Let's begin with the surface our binder covers. The target is a DUF2795 domain-containing protein from Micromonospora, and the patch in question is built from helices and loops. It mixes three kinds of chemistry: greasy and aromatic side chains, positively charged arginines and lysine, and a few acidic glutamates. The binder is an antibody Fv, so two chains, VH and VL, share the work. Everything I describe, shapes and outcomes alike, comes from a computer model's predictions; nobody has tested any of it at the bench.

Here is the target: MATLVRQATPTSAHPPPTRAEKTLMTVTRTELAVHVEAAFTTGPATRDRILAHAAGSHARPEIIAVLQALPDKPYPTIRNLWYELGHVPIGS

And here is the starting binder, numbered straight along each chain: VH: EVKLEESGGGLVQPGGSMKLSCATSGFNFNDYAMDWVRQSPEKGLEWVAEIEPKKISEATYYAESVKGRFTISRDDSKRRVYLQMNTLRAEDTGIYYCTGFDMIDFMIAYWGQGTLVTVSA VL: DVVMTQTPLSLPVSLGNQASISCRSSQSVQTSKGDYMLHWYLQKPGQSPKLLIYKASNRYSGVPDRFSGSGSGTDFTLKISRVEAEDLGVYFCSQTYQPPYTFGSGTKLEIK

In the starting model, E50 and E52 of VH, both in CDR-H2, form salt bridges with target R79. Their neighbor I56 rests against target W82 and I90, and K55 reaches the backbone of target G91. In CDR-H3, F106 lies against target W82, Y83 and G86. VL works around target Y83 and E84, using CDR-L1 and CDR-L3. This is our first incumbent.

The first design makes two changes in CDR-H3 of VH: D102L and Y110F. Neither old residue has a steady contact with the target. The pair is predicted to be deleterious, so the incumbent stays. The model finds no dependable placement for the new side chains, and the contacts give us no explanation.

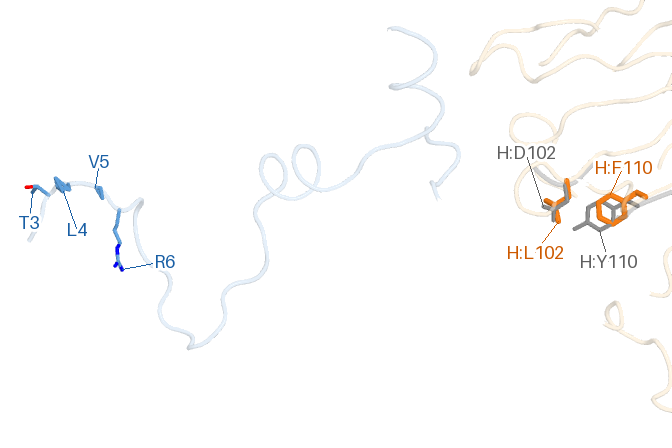
VH D102L and Y110F beside target T3, L4, V5 and R6, with old side chains gray, new ones orange and target residues blue. Dashes in these pictures mark polar contacts in a single prediction; the text counts only contacts that most of the models share.

Next, still in CDR-H3, come I104P and F106Y. I104 lightly touches target R29, G86 and I90, while F106 has the broad contact with W82, Y83 and G86. In silico, this design underperforms the incumbent by a wide margin and is dropped. No reliable new contacts can be read. Perhaps tyrosine's extra hydroxyl is unwelcome in a greasy contact, but the two changes came together.

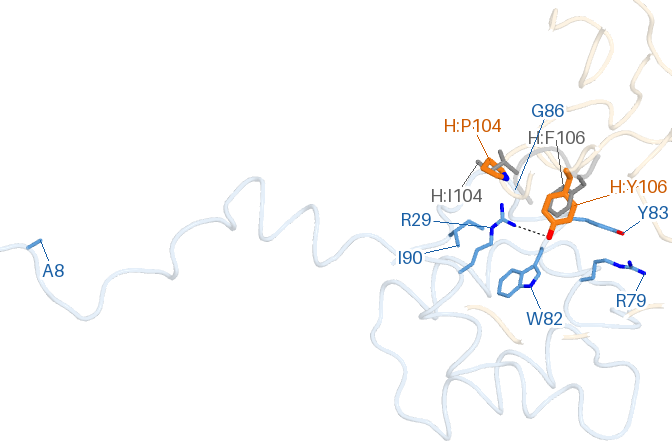
VH I104P and F106Y, with target R29, W82, Y83 and I90 among the residues drawn.

The third design keeps F106 and changes I104 again, this time to aspartate: I104D. With it comes Y54D in the VL framework, where the tyrosine has no steady target contact. The prediction is neutral, and the incumbent holds. D104 now forms a salt bridge with target R29, as opposite charges would allow, and VH E52 also rests against R79. D54 still touches nothing steadily. The added charge pair brings no visible net gain.

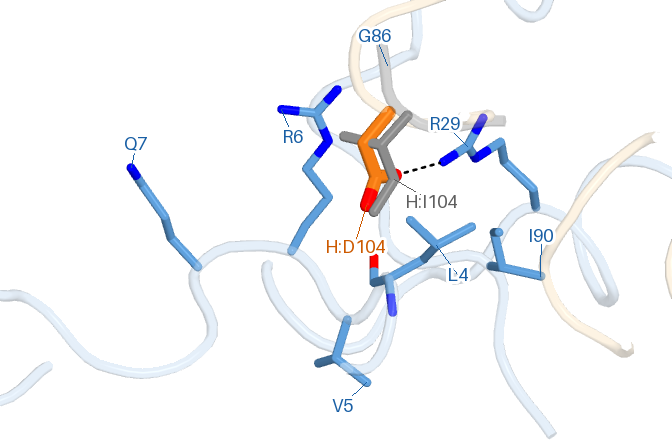
VH I104D near target R29, G86 and I90.

Now two greasy positions of VH change at once: I56F in CDR-H2 and F106L in CDR-H3. I56 sits against target W82 and I90; F106 covers W82, Y83 and G86. By the score, the result is far inferior, and neither change is kept. The new side chains have no trustworthy placement. Leucine lacks the flat ring that phenylalanine offers to W82 and Y83, which may matter, though I56F could share the blame.

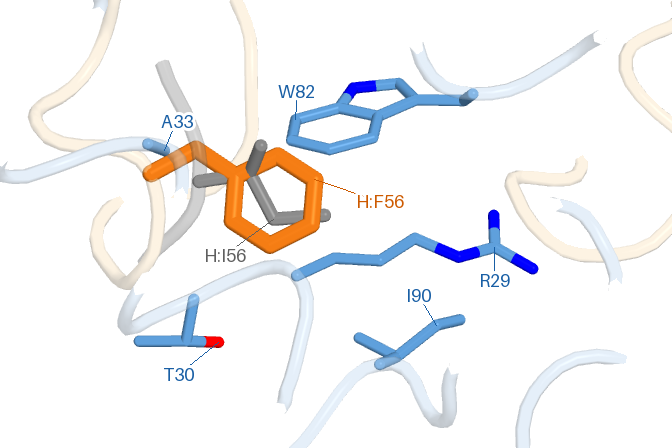
VH I56F near target W82 and I90, with R29, T30 and A33 also drawn.

Over to CDR-L3 of VL, with Y97F and Y101I. Y97 lightly touches target Y83, and Y101 hydrogen-bonds to target R79. This design performs about on par with the incumbent, which remains in place. F97 keeps the light touch on Y83, and I101 only grazes R79. The whole pose shifts: VH E52 loses its salt bridge with R79, while E50 now also rests against that arginine. Perhaps R79 can spare the tyrosine because acidic partners remain nearby.

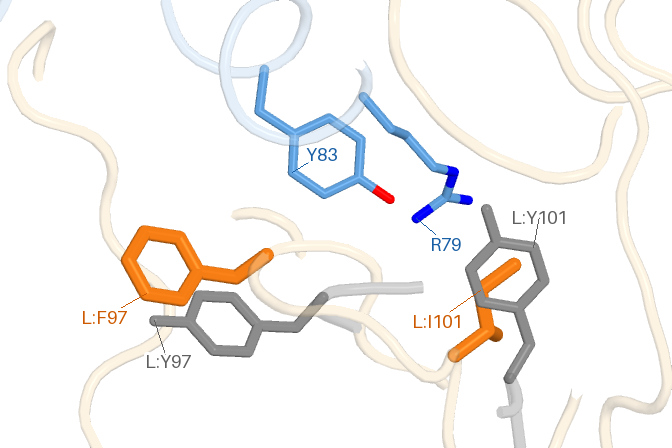
VL Y97F and Y101I near target R79 and Y83.

The next design pairs M103E in CDR-H3 of VH with Y54D, the VL framework change we met earlier. M103 makes a backbone hydrogen bond to target R29; Y54 still has no steady contact. The combination is predicted to be deleterious, and the incumbent survives. Yet E103 keeps that backbone bond, adds salt bridges with R29 and R79, and rests against I90. Elsewhere, F106 loses G86 and VL K33 loses its contacts with E84. New charge pairs alone clearly don't settle the prediction, and the contacts don't tell us what does.

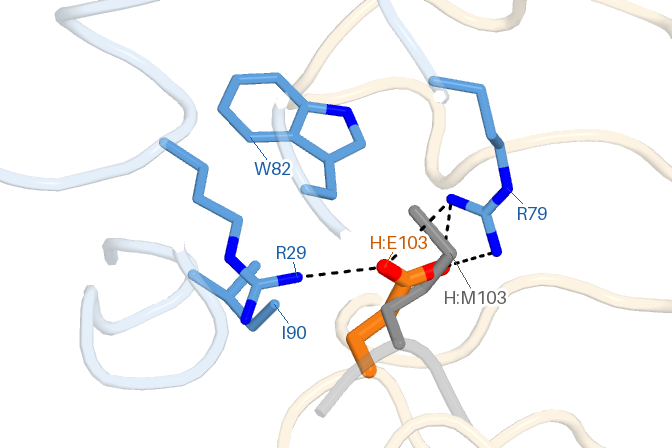
VH M103E near target R29, R79, W82 and I90.

Back to VL, with K33I in CDR-L1 and P99Y in CDR-L3. K33 rests against target E84, and its side chain hydrogen-bonds to that residue's backbone. P99 has no steady contact. This design outperforms the incumbent in silico, so both changes are carried forward. I33 lightly touches Y83 and E84, and Y99 lightly touches T77 and R79. VH K55 loses its contact with S92, and F106 loses G86. On paper that is hardly a richer interface, so the contacts leave the gain unexplained.

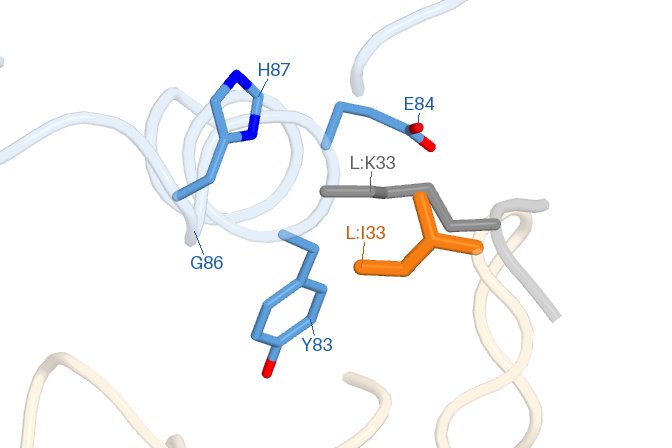
VL K33I near target Y83, E84, G86 and H87.

On this new incumbent, one change falls in each chain: F106R in CDR-H3 of VH and T96L in CDR-L3 of VL. F106 now lies against target R79, W82 and Y83, while T96 makes a backbone hydrogen bond to Y83. The design is inferior by the score, and both changes are discarded. R106 keeps only Y83, and L96 has no steady contact. VH E52 and Y61 pick up hydrogen bonds elsewhere, without rescuing the result. A likely contributor is arginine's positive charge, a poor match for a spot beside R79.

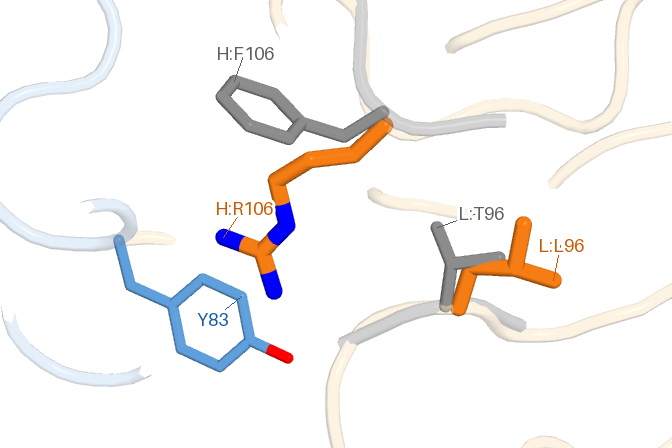
VH F106R and VL T96L near target Y83, with the old binder laid onto the new pose.

The next design returns to two VH positions, with I56W in CDR-H2 and F106Y in CDR-H3. I56 touches target W82 and I90; F106 touches R79, W82 and Y83. The prediction is strongly deleterious, and the incumbent is unchanged. Again, the model gives no placement we can lean on. Tryptophan is much bulkier than isoleucine and may simply not fit, but the F106 change prevents a clean verdict.

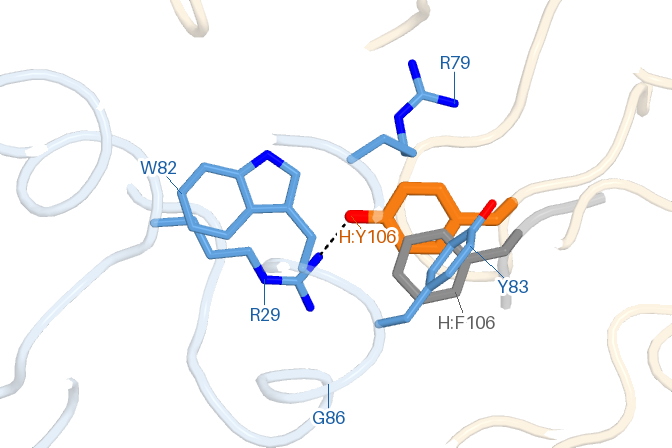
VH F106Y near target R29, R79, W82, Y83 and G86.

Here is a single change, I104N, in CDR-H3 of VH. The isoleucine lightly touches target R29 and I90. In silico, the swap is close to neutral, and the incumbent stays. N104 hydrogen-bonds to R29, and VH K55 gains contacts with I90 and S92. A polar side chain can evidently partner R29 in the model, but perhaps that only makes up for the greasy contact it replaces.

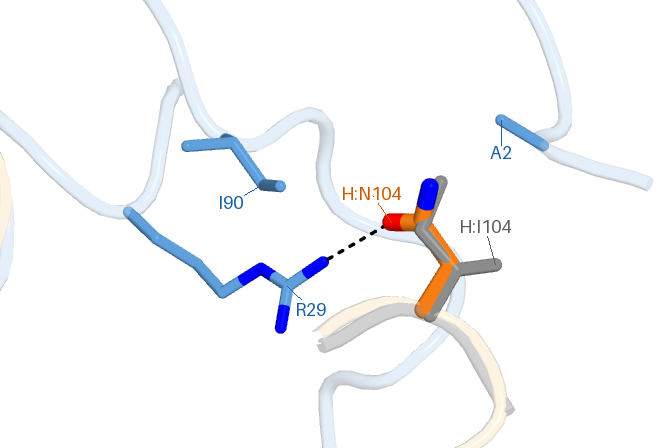
VH I104N near target A2, R29 and I90.

Two VL changes follow: S32G in CDR-L1 and T96V in CDR-L3. S32 hydrogen-bonds to target E84 through its side chain; T96 bonds to Y83 through its backbone. The pair is predicted to be beneficial and becomes the new incumbent. G32 now reaches E84 through its backbone, V96 keeps its backbone bond to Y83, and the pose shifts. I33 gains a backbone bond to E84, while VH K55 gains I90 and S92. Backbone bonds don't need a polar side chain, which may be why both positions tolerate losing theirs.

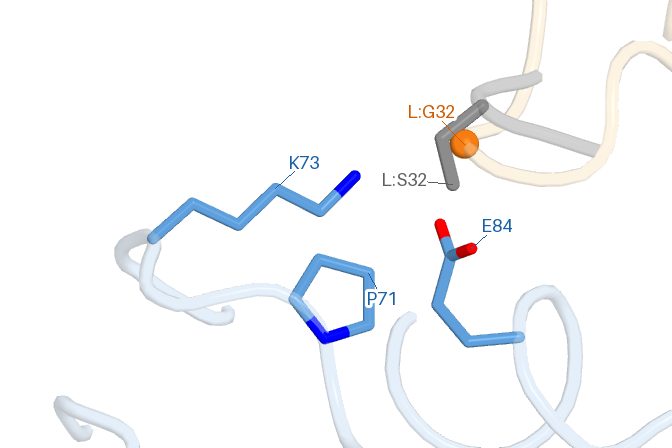
VL S32G near target P71, K73 and E84.

Now a lone change in CDR-L3 of VL: Q98L. The glutamine has no steady target contact. The leucine version is superior by the score, and it is carried forward. L98 rests against target P76, and neighboring Y97 gains a hydrogen bond to K73. With nothing else changed, the credit belongs to Q98L; a greasy side chain plausibly suits a proline better than a polar one.

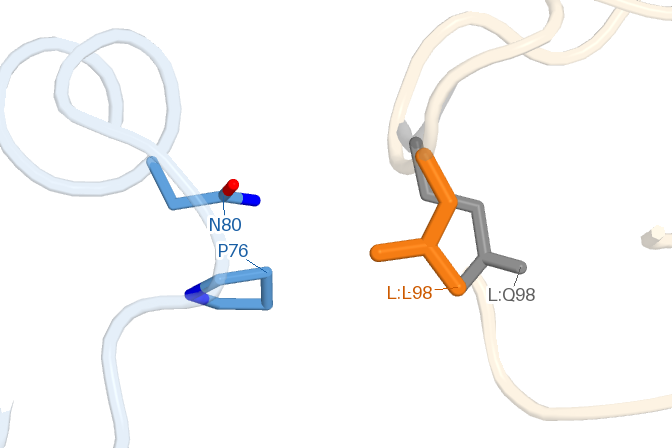
VL Q98L near target P76 and N80.

The following design combines M37S in CDR-L1 and V96H in CDR-L3, both in VL. M37 rests against target Y83, and V96 makes its backbone bond to the same tyrosine. This one is predicted to be markedly deleterious, so neither change stays. S37 only grazes Y83. H96 retains the backbone bond, but L98 loses P76 and I33 loses its backbone bond to E84. Serine is smaller and more polar than methionine, which may weaken the cover over Y83; histidine's share is unknown.

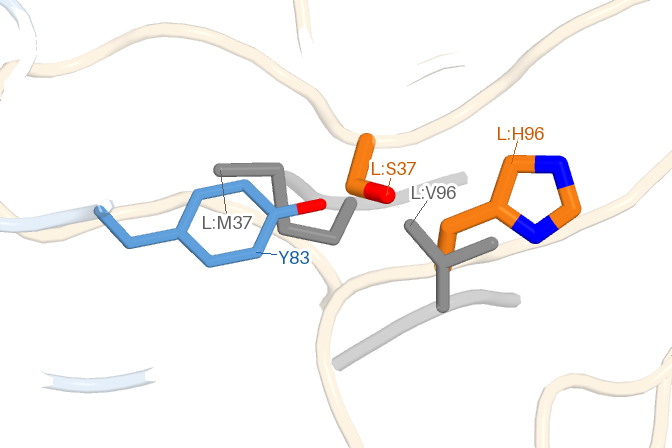
VL M37S and V96H near target Y83.

CDR-L1 of VL changes again, with T31I and G32D. T31 rests against target Y83, and G32 makes a backbone bond to E84. The outcome is roughly neutral, and the incumbent keeps its place. I31 still covers Y83. D32 keeps the backbone bond and forms a salt bridge with K73, but its negative charge also lies close to E84. Attraction to one and repulsion from the other may roughly cancel.

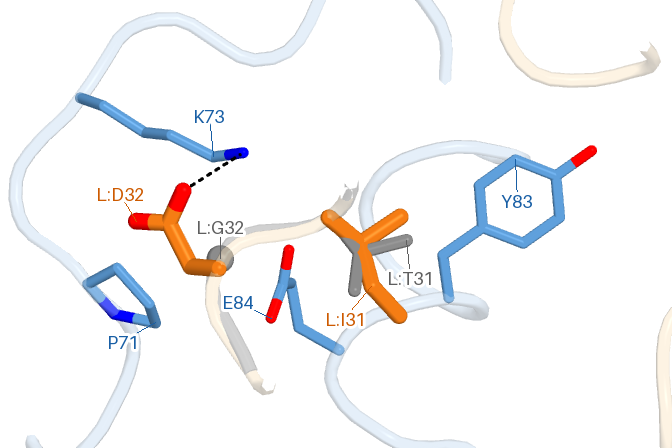
VL T31I and G32D near target P71, K73, Y83 and E84, with the old binder laid onto the new pose.

Then comes K55H in CDR-H2 of VH, together with V96L in CDR-L3 of VL. K55 bonds to target T30 through its own backbone, reaches the backbone of G91 with its side chain, and rests against I90 and S92. V96 has its backbone bond to Y83. The design underperforms badly in silico and is set aside. H55 keeps everything except the bond to G91, and L96 keeps its backbone bond. Histidine is shorter than lysine, which may explain the lost reach, though V96L may also contribute.

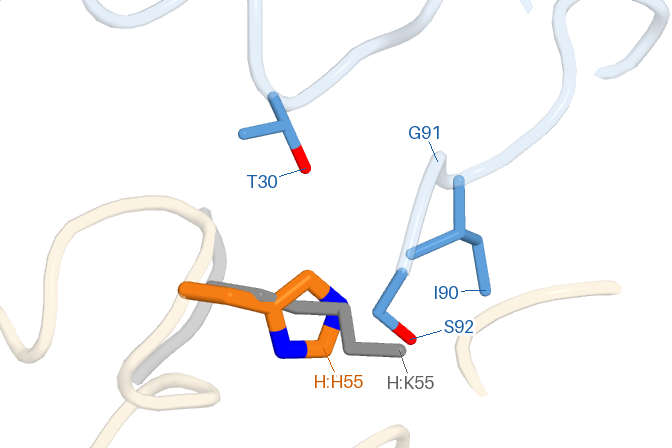
VH K55H near target T30, I90, G91 and S92.

Finally, Y101I appears alone in CDR-L3 of VL. The tyrosine hydrogen-bonds to target R79. The change is predicted to be neutral, and the incumbent stands. I101 has no steady contact, so the bond is lost at little predicted cost, perhaps because E50 and E52 of VH already answer the arginine's charge.

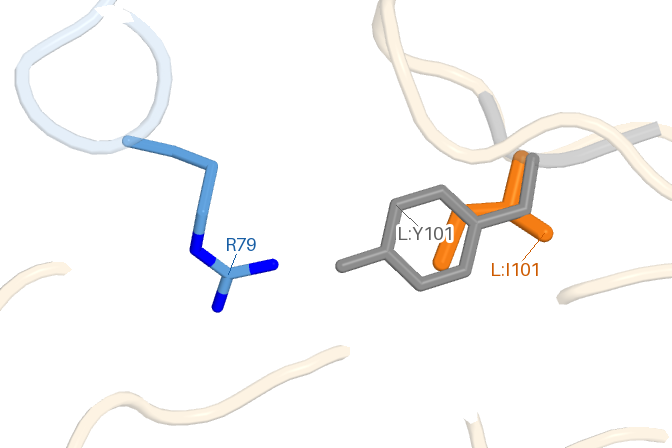
VL Y101I near target R79.

That was the last design. The overall best is the one that gained Q98L, and it is predicted to be far superior to the start. It carries five changes, all in VL: S32G, K33I, T96V, Q98L and P99Y. VH is exactly as it began.

The final binder: VH: EVKLEESGGGLVQPGGSMKLSCATSGFNFNDYAMDWVRQSPEKGLEWVAEIEPKKISEATYYAESVKGRFTISRDDSKRRVYLQMNTLRAEDTGIYYCTGFDMIDFMIAYWGQGTLVTVSA VL: DVVMTQTPLSLPVSLGNQASISCRSSQSVQTGIGDYMLHWYLQKPGQSPKLLIYKASNRYSGVPDRFSGSGSGTDFTLKISRVEAEDLGVYFCSQVYLYPYTFGSGTKLEIK

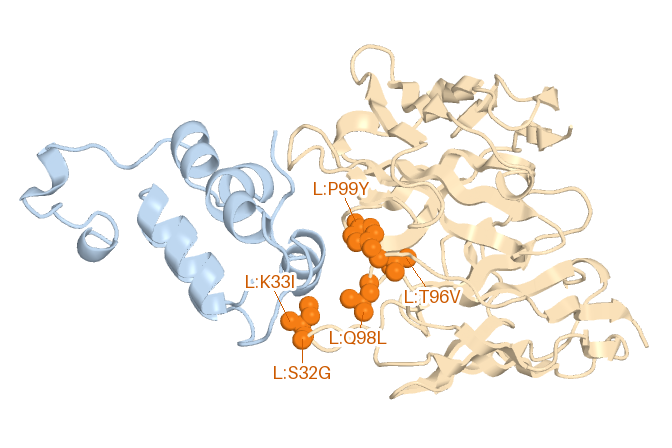
The whole final complex, with the target pale blue, the binder pale orange and the side chains that differ from the start shown as orange spheres.

So what does this target want from a binder? For target W82 and Y83, the predictions favor phenylalanine at VH 106. Tyrosine, leucine and arginine all fared worse there, though always alongside another change. Isoleucine at VH 56 also looks worth keeping: phenylalanine and tryptophan did badly, but only when F106 changed too. Target R79 calls for acidic partners, and E50 and E52 of VH supply them in the final model, although neither was varied. Extra acid is no sure gain, as M103E and I104D show.

At VH 55, lysine is the safer choice for reaching G91, with the doubt that histidine was tried only beside V96L. VH 104 accepts aspartate or asparagine without clear benefit. On the VL side, Y83 and E84 are met largely by backbone bonds, from positions 96, 32 and 33. Small valine at 96 sits in the best design, while leucine and histidine appeared only in poorer ones, never alone. Methionine at 37 seems a sensible greasy cover for Y83, again without an isolated test. The clearest lesson is leucine at VL 98, against P76. Tyrosine at VL 101 appears optional. Above all, the predictions favor protecting the greasy center and avoiding polar, charged or oversized replacements there.